# Nanobody mutations at a polar surface of cytidine deaminase

This site on a Bacteroidota cytidine deaminase mixes acidic and basic side chains with exposed backbone and a few leucines. A nanobody must cover the nonpolar surface while compensating the polar groups it takes out of water. All structures and binding effects described here are computed, and none is measured.

Target sequence: MKREIKFFNEIFENLTPKTQEIIEIAKSSMEKAYAPYSKFKVGAAVLLENGEIITGNNQENAAYPSGLCAERVAVFSAKALYPEDKILKIAIFTNREKDDSAVAPCGACRQSILEYEVQQNQPIEIIFQGEKNKFIRVESTGDLLPFYFDSSRLI

Starting nanobody: QVQLQESGGGLVQAGSSLRLACAATGSFYSITTFGWYRQAPGKQRGMVAIIFSDGDTYYADSVKGRFTISRDNAKNTVYLQMNSLKPEDTATYYCHASVRKSPRLPHNTQDYWGQGTQVTVSS

In silico complex, binder last:
Amino acid sequence: MKREIKFFNEIFENLTPKTQEIIEIAKSSMEKAYAPYSKFKVGAAVLLENGEIITGNNQENAAYPSGLCAERVAVFSAKALYPEDKILKIAIFTNREKDDSAVAPCGACRQSILEYEVQQNQPIEIIFQGEKNKFIRVESTGDLLPFYFDSSRLI
Amino acid sequence: QVQLQESGGGLVQAGSSLRLACAATGSFYSITTFGWYRQAPGKQRGMVAIIFSDGDTYYADSVKGRFTISRDNAKNTVYLQMNSLKPEDTATYYCHASVRKSPRLPHNTQDYWGQGTQVTVSS
């Protein structure tokens, strides 16, 4: 048996107006990132079902494990503000937008987003930079993390 | 403060259409989203469709191509046109609105729910 991973590789103009908006907001948030060690800036924007858009950017630390990625800053803040509102979409933007390869969320961020996808029982669409002036859109964290840990393993 | 009143539910046969409506009344600055949610017996309440103030929409996969959400901002009313109804669509349908009370307060959106309207689709 095979499992297929579904994604869409799209130019900005083919994205919905709401998706375009949250990408621009993620870009604005990225510009304020604290990344003195890597110079790799990331911004994230989380769209909630109530229409609010909550942002995050990476916060590096000299002790690298004490830092936090943009996606986790954004999703934790969104759930702290609106614990009962579902996450619909997450846009991620980096200062490497012209690179020839995709800049996908890291594994820790995928697992952190998945927690809320499972809890809310509704897919979270994730949009991130793909190749050269394109975006990759996945309809669910399951397309980025097809095997995952969730609360069903804890009883 | 804000009241949501649903209408348009009922008992229909599979393949039929229904149109739900929900009007918002009360005191608010703006409605950021309207939504329709549904709950079948023994299941969690699930999103069916959401419409934002700019007219952008979001649908559950199970209803794409069959259901259409629309809003009339002048009447503060949201509609759900349900076509090609299936027995699996049988549920209580709830109107939802996310509301801003003031243009000056950051992240001050509040949620309101209607009482629900029953949709029953017989085979």
């Amino acid at each position: 048996m095979k499992r297929e991973i579904k994604f869409f590789n799209e130019i900005f103009e083919n994205l919905t107006p709401k998706t375009q908006e949250i990408i621009e907001i993620a870009k604005s948030s990225m510009e304020k990132a604290y990344a003195p060690y890597s110079k790799f800036k990331v911004g994230a924007a989380v769209l909630l079902e109530n229409g609010e858009i909550i942002t995050g950017n990476n916060q590096e630390n000299a002790a690298y494990p004490s830092g936090l990625c943009a996606e986790r800053v954004a999703v934790f803040s969104a759930k702290a503000l609106y614990p009962e509102d579902k996450i619909l979409k997450i846009a991620i933007f980096t200062n490497r937008e012209k690179d020839d390869s995709a800049v996908a969320p890291c594994g820790a961020c995928r697992q952190s987003i998945l927690e809320y996808e499972v809890q809310q029982n509704q897919p979270i669409e994730i949009i991130f930079q793909g190749e050269k002036n394109k975006f990759i859109r996945v309809e669910s964290t399951g397309d980025l993390l097809p095997f995952y840990f969730d609360s069903s393993r804890l009883i | 403060q804000v009241q949501l009143q649903e209408s348009g539910g009922g008992l229909v046969q599979a393949g039929s259409s229904l149109r739900l409506a929900c009007a918002a009344t009360g005191s608010f600055y703006s409605i950021t989203t309207f939504g329709w949610y549904r709950q079948a017996p023994g299941k969690q309440r699930g999103m069916v469709a959401i419409i934002f103030s700019d007219g952008d929409t979001y649908y559950a996969d199970s209803v794409k191509g069959r259901f259409t959400i629309s809003r009339d901002n002048a009447k503060n009313t949201v509609y759900l046109q349900m076509n090609s109804l299936k027995p699996e669509d049988t549920a209580t349908y709830y109107c939802h609105a996310s509301v801003r009370k003031s243009p000056r307060l950051p992240h001050n959106t509040q949620d309101y729910w209607g009482q629900g309207t029953q949709v029953t689709v017989s085979s």

Numbering is sequential along each chain and follows no antibody scheme. Every mutation is in the binder, and each mutant is compared with the baseline, the best design so far.

## The Asn50–Glu52 segment and its flanks

Thr33Val/Thr109Leu is far inferior to the starting design by the score. In the baseline, CDR1 Thr33 hydrogen-bonds to the backbone of target Glu49, and CDR3 Thr109 to target Glu52. Both hydroxyls are removed, and the mutant has no reliable pose from which to separate their effects.

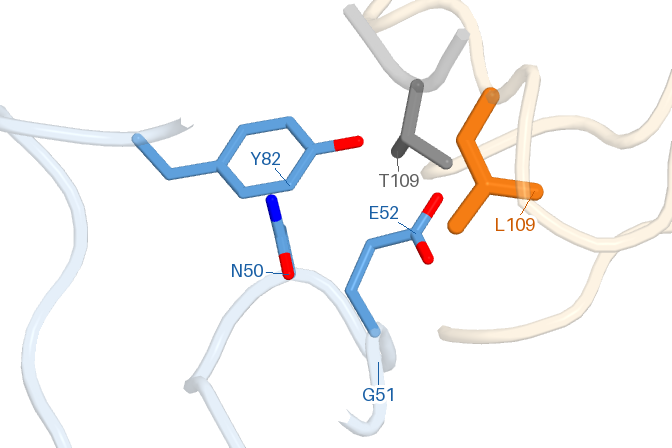
Thr109Leu beside target Asn50, Gly51, Glu52 and Tyr82, with the old side chain gray, the new one orange and the target blue. These views use one predicted model apiece and draw its polar contacts as dashes; the text follows the consensus of the predictions, so the two can differ.

Thr32Ile/Asp56Lys/Tyr58Lys is also far inferior, with an uncertain binding geometry. Thr32 and Asp56 normally hydrogen-bond to the backbones of target Asn50 and Lys18, while Tyr58 lies against target Leu88 and Lys89. Two added CDR2 lysines may be repelled by this basic patch.

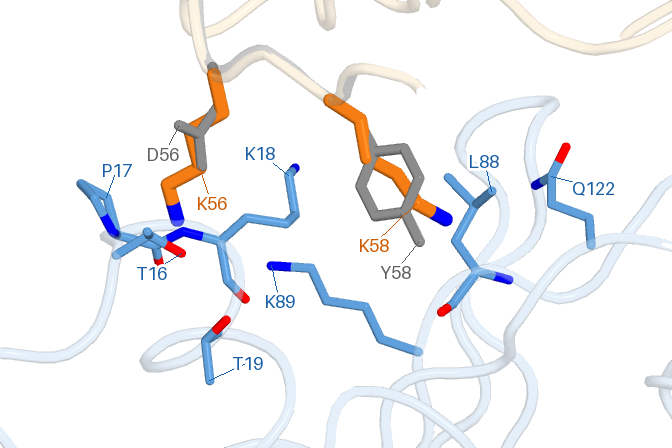
Tyr58Lys and Asp56Lys, overlaid on the earlier pose, near target Lys18, Leu88 and Lys89.

Thr32Asn/His107Arg leaves the score essentially unchanged. Asn32 hydrogen-bonds to the backbone of target Gly51 as well as Asn50. In CDR3, Arg107 keeps the histidine's backbone bond to target Tyr82 but gives up its Glu52 bond and its packing. Gains and losses may cancel, and the baseline stands.

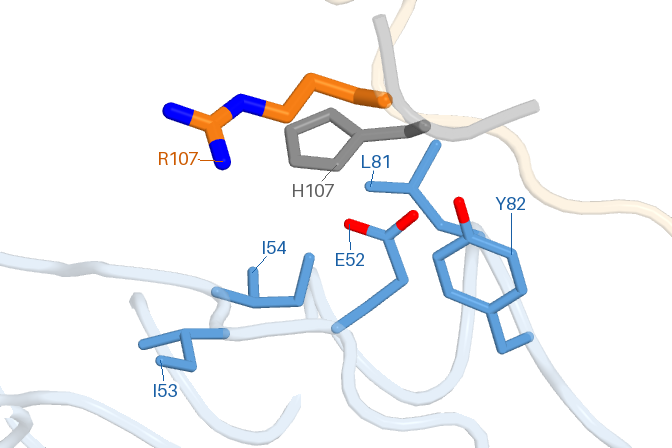
His107Arg near target Glu52, Ile54, Leu81 and Tyr82.

Thr32Asn/Ser53Asp is superior by the score and becomes the baseline. Asn32 retains the backbone bond to target Asn50 and adds packing on Gly51, although binder Thr33 loses its bond to target Glu49. CDR2 Ser53 has no steady contact, whereas Asp53 just reaches target Lys18. Charge complementarity may help, but neither mutation is tested alone.

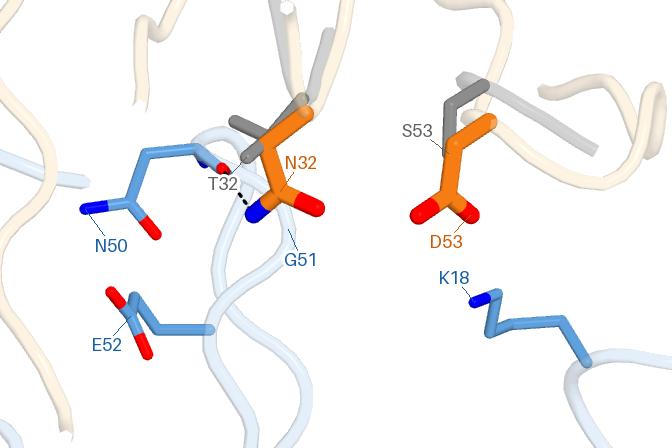
Thr32Asn and Ser53Asp with target Lys18, Asn50 and Gly51.

## Contacts at Lys89 and Glu52

With Asp56Glu/His107Arg/Asp111His, the design is far superior, and all three mutations are carried forward. The longer Glu56 keeps a hydrogen bond to target Thr16 and trades contact with Lys18 for a salt bridge to Lys89, despite nearby Glu125. Arg107 leaves the target's Tyr82 region to rest on Ile25 and bond to the Ile53 backbone.

In CDR3, His111 replaces an aspartate lying close to target Asp85, packs against target Asn50 and Glu52, and hydrogen-bonds to the latter. Exchanging a repulsion for a bond plausibly contributes, though the credit cannot be divided.

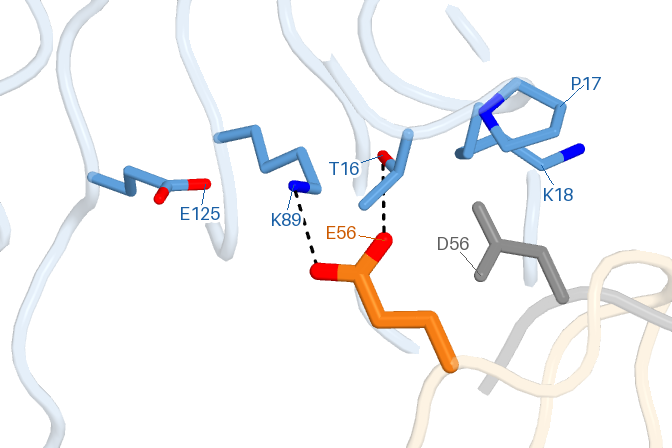
Asp56Glu among target Thr16, Lys18, Lys89 and Glu125.

Ser98His/His111Asn is inferior by the score. His98 packs along target Asn50–Glu52, which the serine only grazes, and bonds to Glu52. Asn111, however, makes little of its predecessor's contact, and binder Arg107 leaves target Ile25. A histidine at 98 appears unable to make up for these losses.

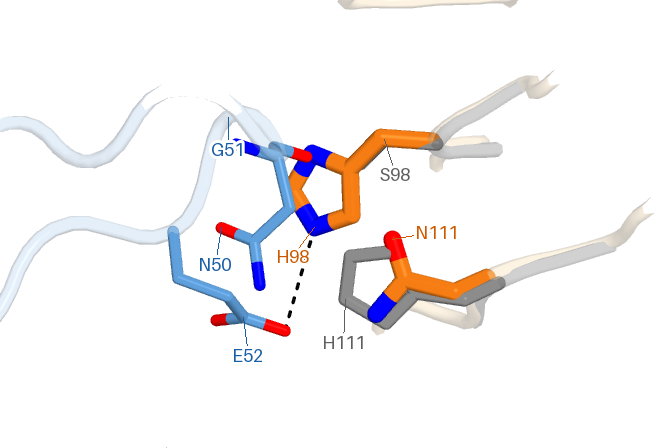
Ser98His and His111Asn along target Asn50, Gly51 and Glu52.

Thr109Leu alone proves superior and joins the baseline. It exchanges a hydrogen bond to target Glu52 for packing on Gly51 and Glu52, while binder Ser98 gains a bond to the target Asn50 backbone. Leucine probably suits the flat surface that glycine exposes. The first mutant also contains Leu109 but lacks His111, whose bond to Glu52 may now make the hydroxyl dispensable.

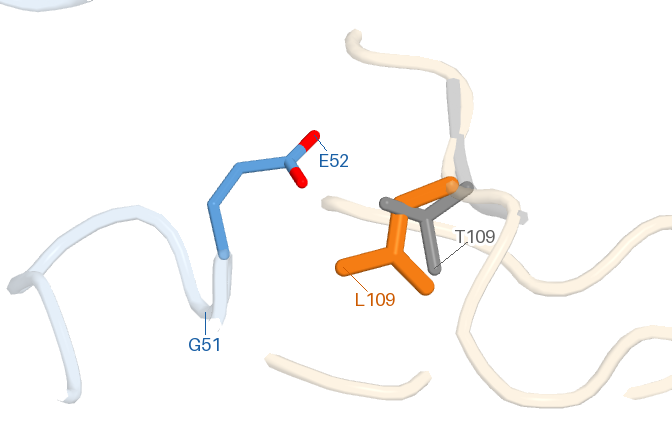
Thr109Leu against target Gly51 and Glu52.

## CDR2 around Lys18 and Leu88

Asp54Tyr/Glu56Asn/Leu109Gly is far inferior, and the complex cannot be modelled with confidence. Baseline Asp54 packs on target Pro17 and Lys18 and bonds to the Lys18 backbone. The mutant removes two acids facing target lysines along with the leucine over Gly51, so several causes are possible.

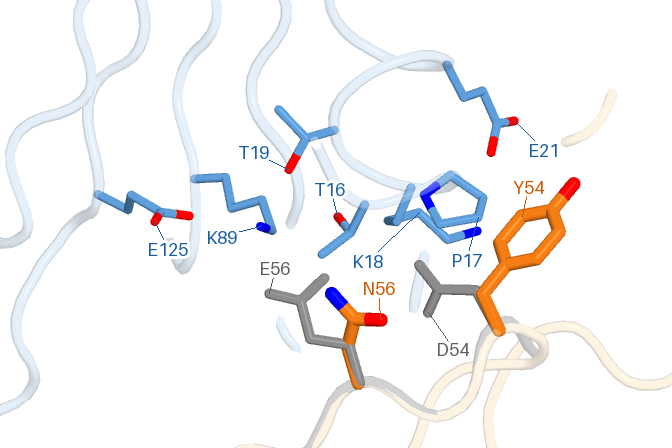
Glu56Asn and Asp54Tyr, superimposed on the earlier pose, near target Thr16, Pro17, Lys18 and Lys89.

The score places Phe52Val/Asp54Gln/His111Tyr as inferior to the baseline. Binder Phe52 spans target Lys18, Leu47 and Leu88, but valine reaches only Lys18. Gln54 preserves the aspartate's contacts without its charge, and Tyr111 bonds to target Asn50 and Asp85 in place of Glu52. Uncovering the two leucines is one likely cost.

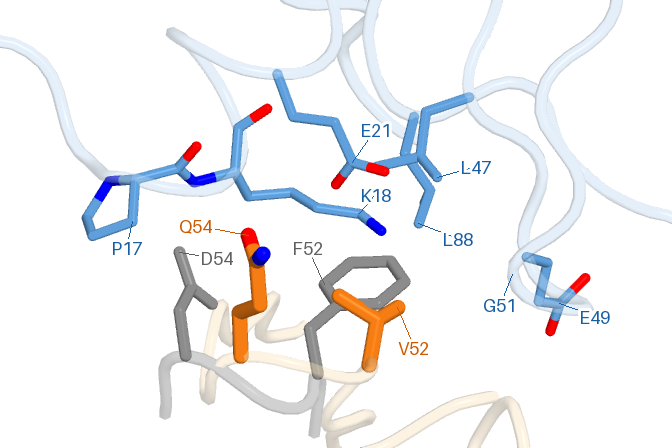
Phe52Val and Asp54Gln near target Pro17, Lys18, Leu47 and Leu88.

Asn32His/Phe52Trp is far inferior. Asn32 by now only brushes the target, whereas His32 bonds to target Lys18 and packs on Gly51. Trp52 keeps the phenylalanine's partners and adds target Lys89. These added contacts do not explain the result.

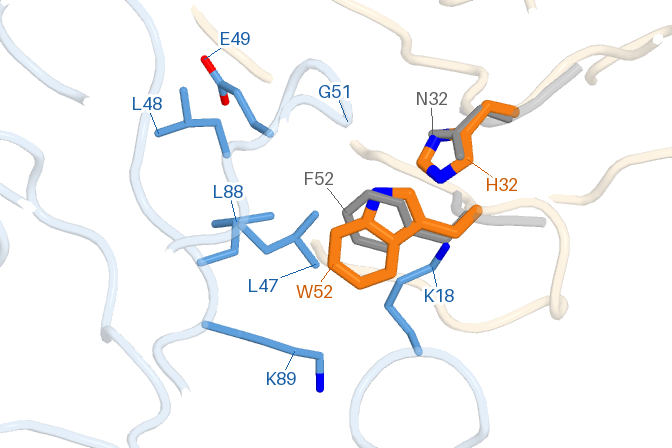
Phe52Trp and Asn32His near target Lys18, Leu47, Gly51, Leu88 and Lys89.

Glu56Ser is on a par with the baseline, which keeps Glu56. Serine loses the bond to target Thr16 and the bridge to Lys89, but also ends the close approach to acidic Glu125. Binder Tyr58 gains hydrogen bonds to both Lys89 and Glu125. The salt bridge therefore seems replaceable.

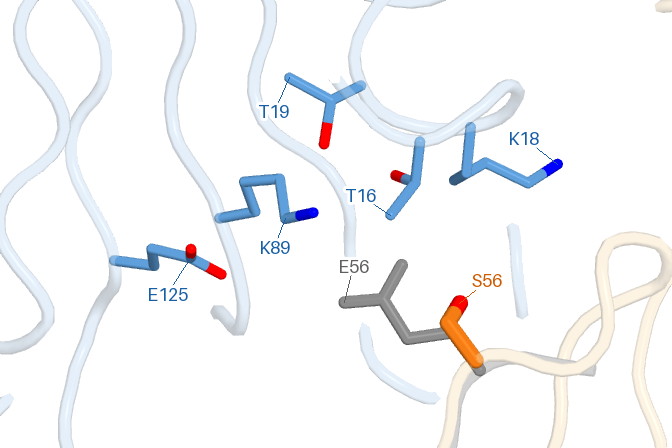
Glu56Ser near target Thr16, Lys18, Lys89 and Glu125.

## The Gly51 surface and surrounding loops

Leu109Ser is far inferior by the score. Serine loses the packing on target Gly51 and scarcely meets Glu52. With the earlier gain over threonine, this single mutation suggests that the position needs nonpolar bulk.

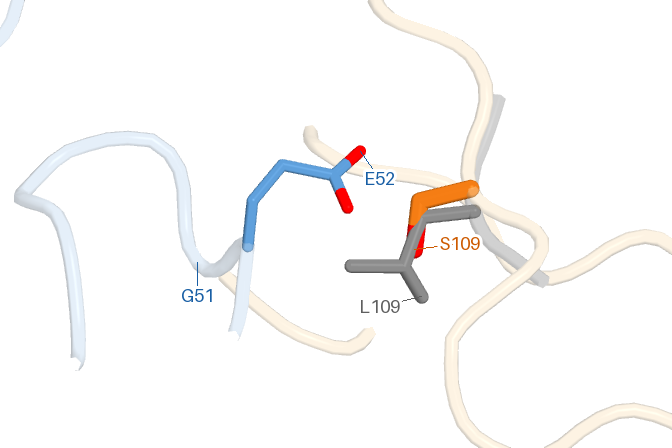
Leu109Ser beside target Gly51 and Glu52.

Asp54Glu/Tyr58Val/Arg107Asp/Leu109Tyr likewise comes out far inferior, with no dependable pose. It alters four residues that pack on the target, at Pro17 and Lys18, Leu88, Ile25 and Gly51 respectively. Asp107 also adds an acid near the target's Glu52 region, but no single cause can be assigned.

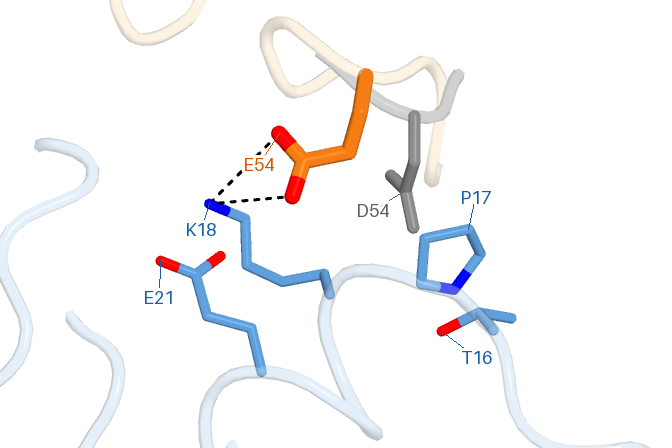
Asp54Glu near target Thr16, Pro17, Lys18 and Glu21.

For Asp53Gly/Ser98Thr/Leu109Lys, the score is again far inferior. Gly53 forfeits the salt bridge that baseline Asp53 now makes with target Lys18, and Thr98 replaces a backbone bond to target Asn50 with packing. Lys109 pairs with target Glu52 but leaves Gly51. The pose shifts and binder Phe52 loses Lys18, so the new ion pair appears to be poor compensation.

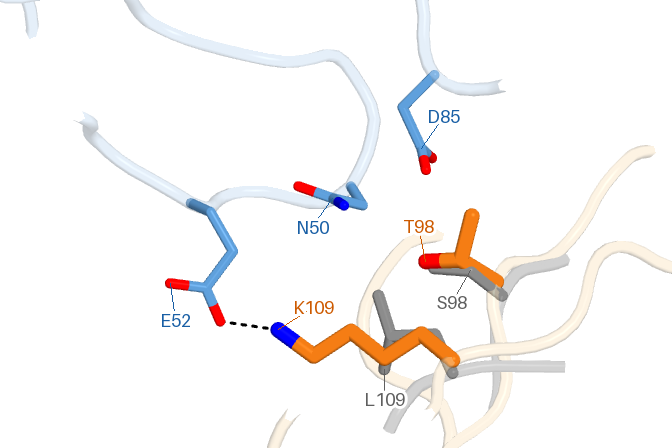
Leu109Lys and Ser98Thr near target Asn50, Glu52 and Asp85, with the old binder overlaid on the new pose.

Thr33Val/Phe34Met/Ser98Ala/Arg100Val is superior by the score and is adopted. Val33 packs on target Asn50 as threonine does, and the Thr33 hydrogen bond present at the start is already absent from this baseline. Ala98 gives up the serine's bond to the Asn50 backbone, and position 34 has no steady target contact before or after. Val100 removes a positive charge near target Lys18, and binder Phe52 gains packing on target Gly51. Reduced repulsion is a plausible but unisolated cause.

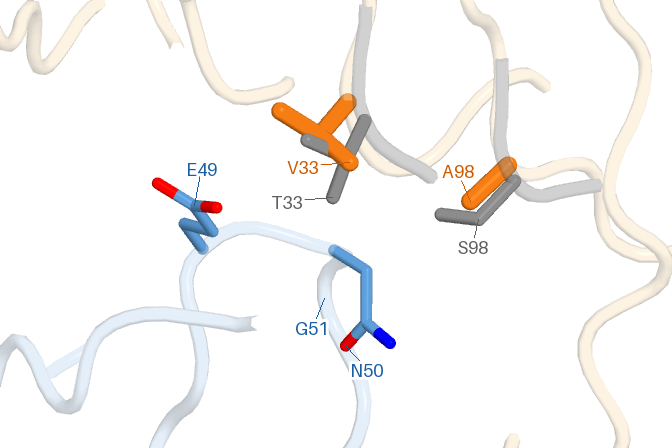
Thr33Val and Ser98Ala beside target Glu49, Asn50 and Gly51.

## What the target wants

The last mutant is the best overall, far superior to the start by the score, and its interface is predicted with confidence.

Final nanobody: QVQLQESGGGLVQAGSSLRLACAATGSFYSINVMGWYRQAPGKQRGMVAIIFDDGETYYADSVKGRFTISRDNAKNTVYLQMNSLKPEDTATYYCHAAVVKSPRLPRNLQHYWGQGTQVTVSS

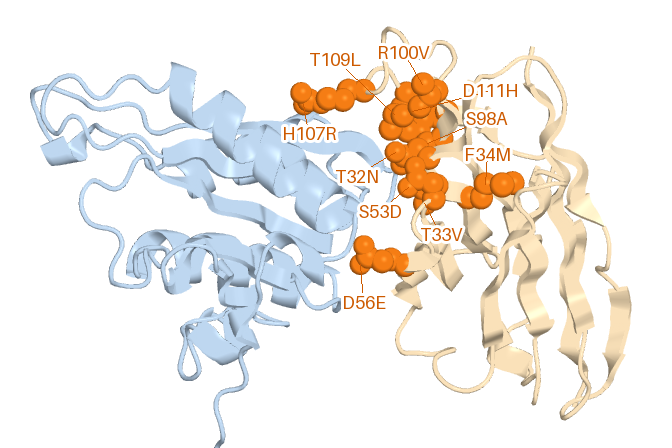
The final complex, with the target pale blue, the binder pale orange and side chains that differ from the start as orange spheres.

The predictions favor nonpolar cover for the target's leucines and Gly51. Binder Phe52 spans target Lys18, Leu47, Gly51 and Leu88, with Tyr58 also on Leu88. Leu109 over target Gly51 and Glu52 is the best-supported choice, since single mutations rank it above both threonine and serine. Binder Tyr37, Met47 and Ile50 enclose target Glu49, while Val33 and His96 lie against Asn50.

Around this core, the favored designs place acids at binder positions 53 and 54 beside target Lys18, histidine at 111 to bond with target Glu52, and arginine at 107 against target Ile25. These preferences rest on combined mutations. Position 56 accepts either glutamate or serine.

The predictions argue against a small or polar residue at 109 and, less directly, against resizing Phe52, placing positive charge near target Lys18 and Lys89, or placing an acid beside target Asp85. Extra hydrogen bonds or salt bridges do not by themselves ensure stronger predicted binding.